The target was an HTH cro/C1-type domain-containing protein, and the sequence used may represent just one domain of it.

Target sequence: MVRVPLTAEELERGQRLGELLRSARGDMSMVTVAFDAGISVETLRKIETGRIATPAFFTIAAVARVLDLSLDDVAAVVTFGPVSTS

The modelled site included the target's helical residues R16, E19, L20, R22, S23 and A24 and, further along the chain, L67, D73, A76 and V77. Its loops supplied G26, D27, D68, L69 and the stretch from P82 to S86.

The binder was a nanobody of 124 residues with this starting sequence: EVQLVESGGGLVQPGGSLRLSCAASGFLVAFVHMSWVRQAPGKGLEWIGRIGIWGEIIYNPSLESLVTISRDNSKNTLYLQMNSLRAEDTATYYCARAANRATDPGNIADLVVWGQGTTVTVSS

Numbering runs sequentially along each chain, without an antibody numbering scheme. All structures and binding outcomes here were computed, and none was measured in an experiment. Each variant was made from, and compared with, the incumbent, meaning the best design up to that point. The first incumbent was the starting nanobody, which could not be placed on the target with confidence.

The mutation F31→H, in the binder's CDR1 loop, was predicted to be harmful. It exchanged a hydrophobic ring for a smaller, more polar one. Neither design had a reliable binding geometry, so no particular contact could be blamed, and the starting sequence remained the incumbent.

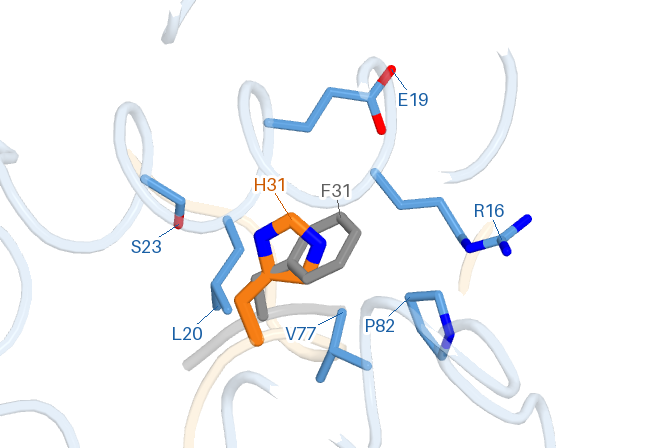
Binder mutation F31→H, with the old side chain in gray, the new one in orange, and target residues including E19, L20, V77 and P82 in blue. Dashes in these pictures mark polar contacts in a single prediction; the discussion ignores those that don't recur across predictions.

In CDR3, R101→Y also gave lower predicted affinity than the start. A flexible, positively charged side chain became a neutral aromatic one, but the nanobody's placement was again too uncertain to support a structural explanation. R101 stayed.

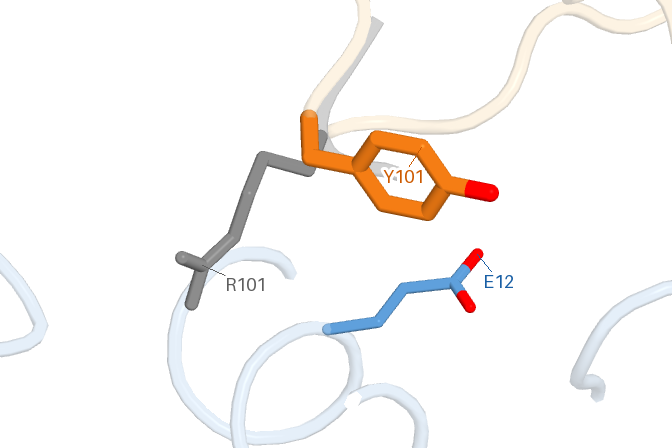
R101→Y near target E12, with the old binder superimposed on the new pose.

F31→Y was far superior by the score and became the incumbent. The complex could now be modelled with confidence, with binder Y31 hydrogen bonding to target E19 and resting against target E19, L20, V77 and P82. Tyrosine differs from phenylalanine only by a hydroxyl. A reasonable inference is that the ring suited the hydrophobic patch, while the hydroxyl supplied a directional interaction that helped settle the nanobody into one orientation.

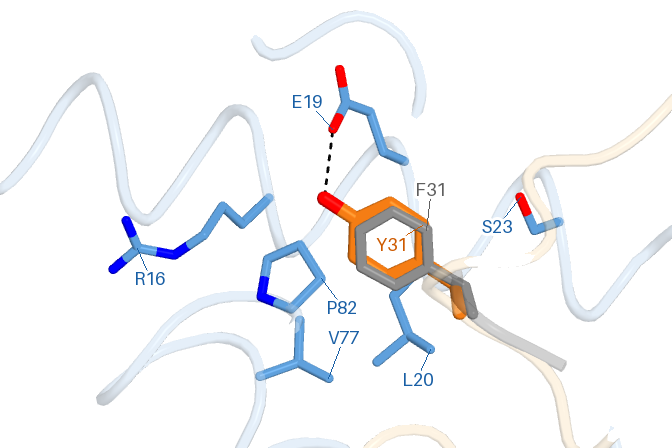
F31→Y among target R16, E19, L20, S23, V77 and P82.

On this Y31 background, R101→L lowered predicted affinity sharply and was dropped. Binder R101 had lain against target D68, forming a salt bridge with it as well as a hydrogen bond between their backbones. It had also hydrogen bonded to the backbone of target L69. With leucine, the complex no longer had a dependable arrangement, suggesting that a purely hydrocarbon side chain was a poor partner for this acidic loop.

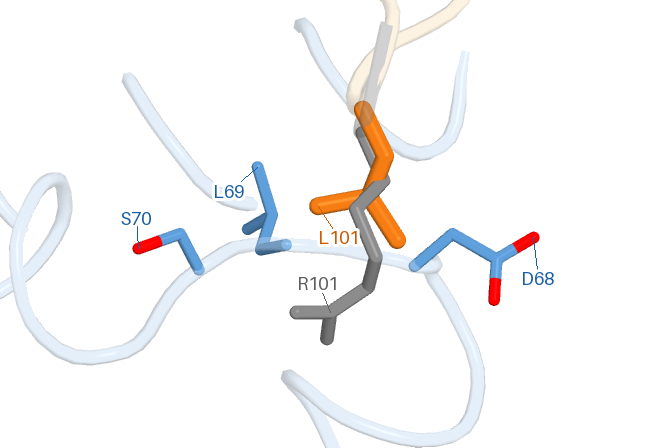
R101→L beside target D68, L69 and S70.

Enlarging the CDR1 ring with Y31→W was predicted to be very harmful. The well-defined placement of tyrosine against target E19, L20, V77 and P82 gave way to an uncertain model. Tryptophan is aromatic and can donate a hydrogen bond, but it is bulkier and its donor points elsewhere, so the position probably depended on tyrosine's particular shape. Y31 was retained.

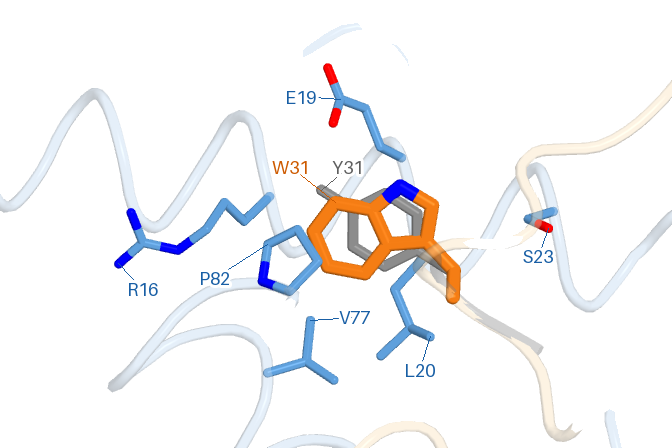
Y31→W with target R16, E19, L20, S23, V77 and P82.

The R101→S variant was inferior to the incumbent by the score. Serine still hydrogen bonded to target D68, but the packing, salt bridge and backbone pairing with that residue disappeared, along with the bond to target L69. The penalty was milder than for leucine, perhaps because a small polar group could maintain some attachment to the loop.

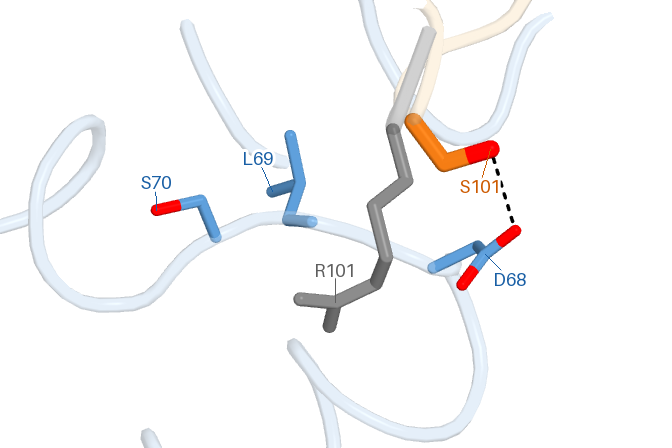
R101→S next to target D68, L69 and S70.

At the neighbouring CDR3 position, N100→E produced much lower predicted affinity and was rejected. Binder N100 had hydrogen bonded to the backbones of target A24 and L67 while nestling against target A24 and L69, linking segments far apart in sequence. The glutamate variant could not be positioned reliably. Glutamate is longer, lacks the amide's hydrogen bond donor and would bring negative charge near target D68 and D73. Any of these differences could have mattered.

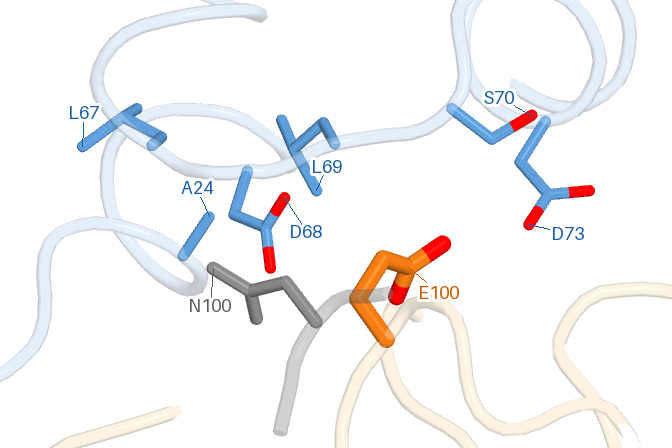
N100→E amid target A24, L67, D68, L69, S70 and D73.

G55→K, in CDR2, was predicted to be harmless but brought no advantage, so glycine stayed. Binder G55 had only grazed target V83 and T85, and lysine merely brushed V83. A long, charged side chain apparently mattered little where it found no close partner.

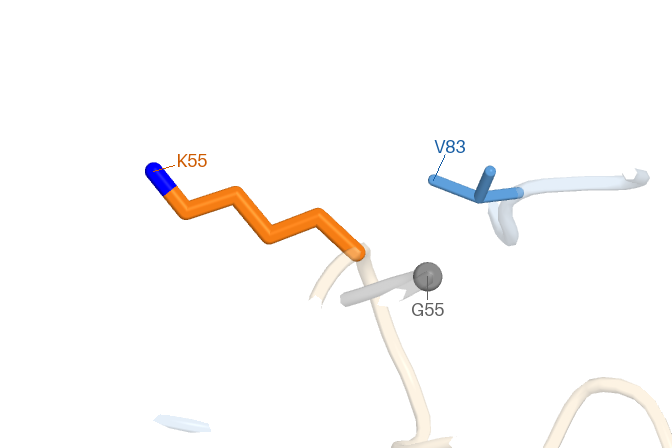
G55→K near target V83.

Predicted affinity was higher with W54→L, and this CDR2 mutation joined Y31 in the incumbent. Binder W54 had hydrogen bonded to target D73 and leaned on target A76, whereas leucine kept just the A76 contact. The contacts alone did not explain the gain. Possibly the smaller side chain fitted more easily against the helix. A hydrogen bond at an interface need not be a net benefit, since both partners give up interactions with water to form it.

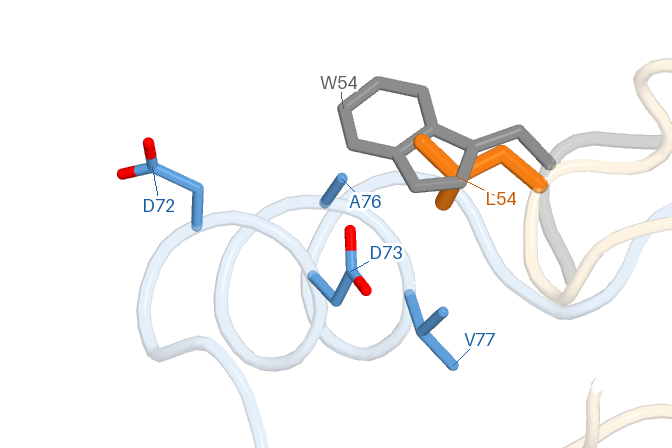
W54→L alongside target D72, D73, A76 and V77.

Reversing a CDR3 charge with R97→D was predicted to be harmful. Binder R97 had hydrogen bonded to the backbone of target S23 and A24, but aspartate made no lasting contact with the target. Backbone carbonyls near the end of a helix are natural partners for arginine's donors, and a short acidic side chain presumably could not stand in. Binder V32 gained packing against target S23 in this variant, yet the incumbent held.

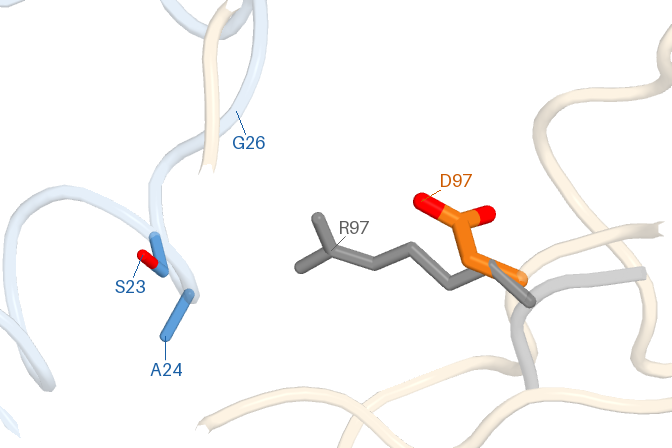
R97→D with target S23, A24 and G26.

The CDR1 mutation V32→I was predicted to be helpful and was carried forward with Y31 and L54. Valine had scarcely reached target S23, while isoleucine sat snugly against it. Isoleucine adds a carbon and preserves valine's branching next to the backbone, so it probably closed a small gap without disturbing the loop.

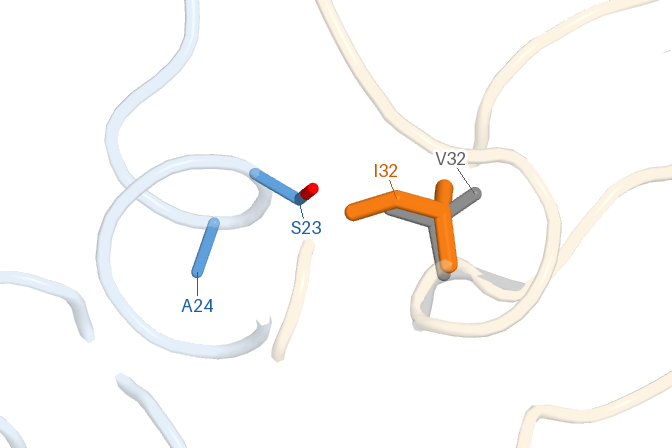
V32→I beside target S23 and A24.

R101→H left predicted affinity about unchanged, and arginine was kept. In this incumbent, R101 had backbone pairing, packing and a salt bridge with target D68. Histidine preserved the pairing and packing without the salt bridge, and binder H33 gained a hydrogen bond to target D73. Set beside the serine result, this suggested that a close fit to D68 mattered more than charge, although the new H33 bond may have offset a loss.

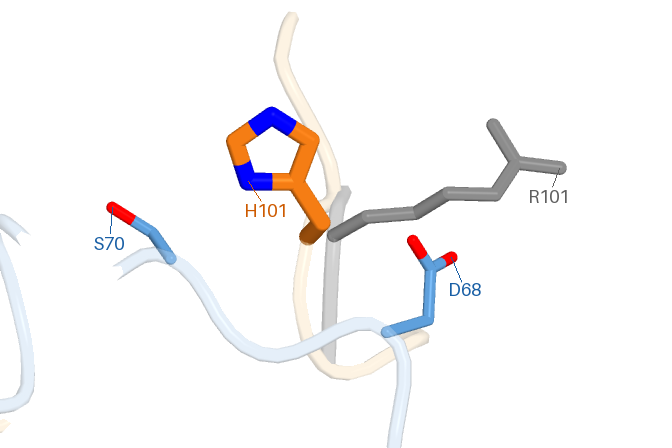
R101→H near target D68 and S70.

By the score, G55→Y was roughly level with the incumbent and was not adopted. Where glycine had made only glancing contact, tyrosine lay against target V83 and T85 and hydrogen bonded to the V83 backbone. The added contacts brought no evident reward, perhaps because holding the target's terminal stretch in place carried a cost of its own.

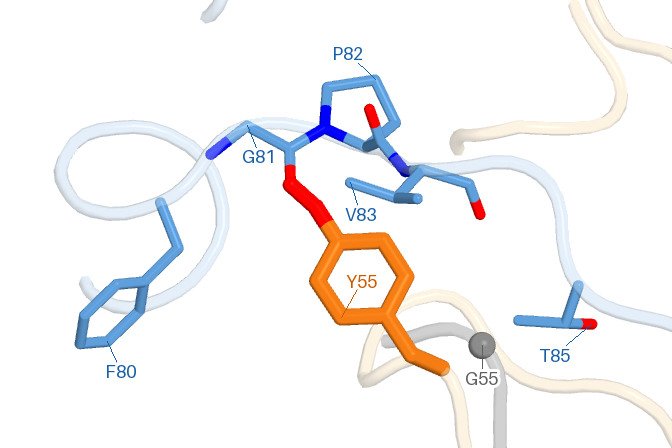
G55→Y with target F80, G81, P82, V83 and T85.

G55→T was likewise predicted to be harmless, with no gain to displace the incumbent. Threonine had no persistent target contact in place of glycine's faint ones. Elsewhere, binder S70 lost its packing against target S86, and binder N73 lost its hydrogen bond to the backbone of target V83. Contacts with this end of the target had thus been both added and removed to little effect, implying that they contributed only weakly.

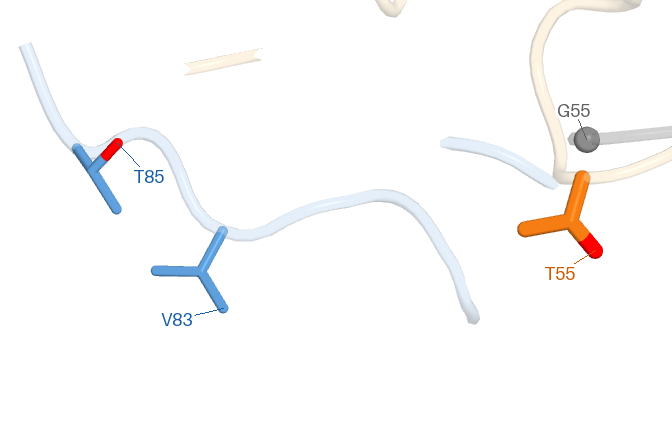
G55→T beside target V83 and T85.

In the binder's CDR1, G26→Q made no appreciable difference to predicted affinity. Glycine and glutamine alike only skimmed target R22, so the added amide apparently found nothing useful to bond with. The position behaved like part of the rim of the interface, and glycine remained.

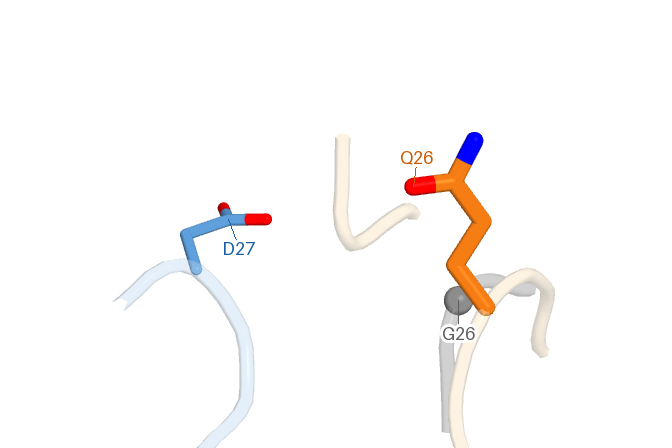
Binder mutation G26→Q near target D27.

The I32→L variant was far inferior by the score and was discarded. Both side chains made packing contact with target S23, so the contacts did not account for the drop. Leucine has the same atoms as isoleucine but branches one carbon further from the backbone, which may have altered the fit or the conformation of CDR1. Even an exchange between isomers can carry a large predicted cost.

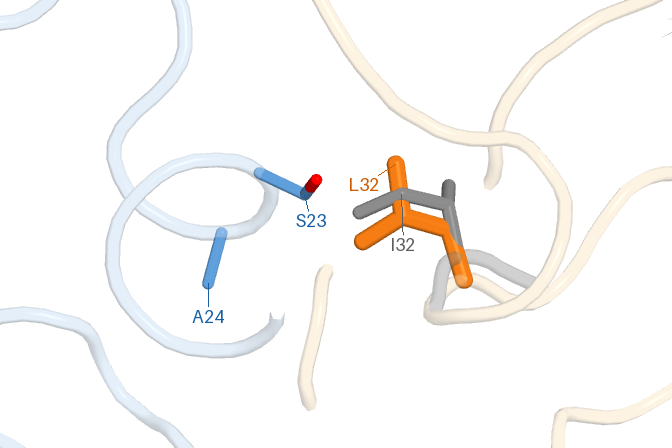
I32→L next to target S23 and A24.

R97→F drove predicted affinity much lower, leaving the incumbent in place. Arginine's hydrogen bonds to the backbone of target S23 and A24 vanished, and phenylalanine found no stable contact with the target. A new hydrogen bond from binder H33 to target D73 did not make up the difference. Since both an acidic and an aromatic replacement fared worse, arginine's reach and hydrogen bond donors were probably what this position required.

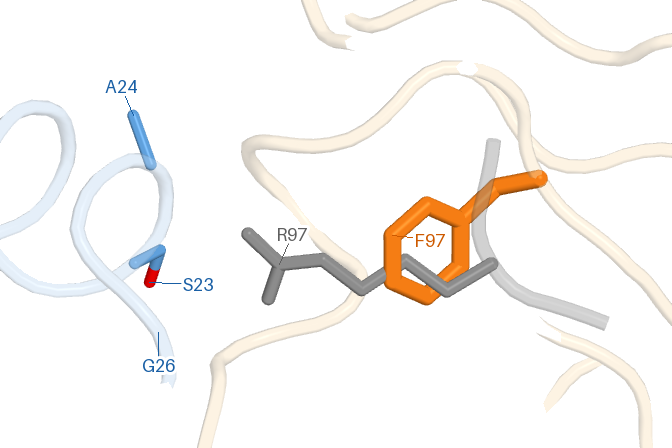
R97→F with target S23, A24 and G26.

The best design overall combined F31→Y, V32→I and W54→L, and had this sequence: EVQLVESGGGLVQPGGSLRLSCAASGFLVAYIHMSWVRQAPGKGLEWIGRIGILGEIIYNPSLESLVTISRDNSKNTLYLQMNSLRAEDTATYYCARAANRATDPGNIADLVVWGQGTTVTVSS

Its predicted affinity was far higher than that of the start, and its interface was modelled with confidence. Unchanged residues supplied much of the contact. In CDR1, F27 and L28 met target S23, with L28 also against target E19 and A30 against target P82. In CDR2, I51 touched target T85 and I53 rested on target D73 and V77. The framework took part too, with V2 against target G26 and D27, and S70, R71 and N73 along target V83, T85 and S86.

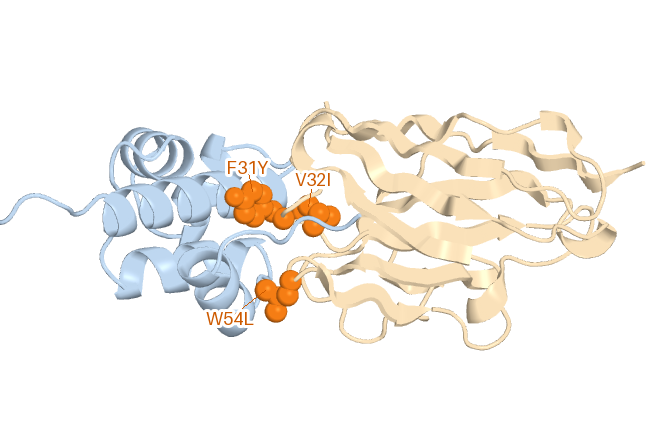
The whole final complex, with the target in pale blue, the binder in pale orange and the side chains that differ from the start as orange spheres.

Taken together, the predictions favored an interface carried by binder positions 31 and 32 in CDR1 and 97, 100 and 101 in CDR3. Position 31 called for tyrosine, with its ring against target L20, V77 and P82 and a hydrogen bond to target E19. Position 32 did best with isoleucine against target S23. Arginine at 97 and asparagine at 100 offered polar groups suited to the target's backbone around S23, A24 and L67, while position 101 favored arginine or histidine fitted closely to target D68. In CDR2, leucine was preferred to tryptophan at 54, beside target A76.

The choices the predictions disfavored were phenylalanine, histidine or tryptophan at 31, leucine at 32, aspartate or phenylalanine at 97, and glutamate at 100. At 101 they disfavored leucine and serine, and also tyrosine, though that was tried only on the starting design. Binder positions 26 and 55 accepted the replacements tried without rewarding them. The predicted advantage lay in matching shape and hydrogen bonding at the heart of the site, with little to gain from extra contact at its edges.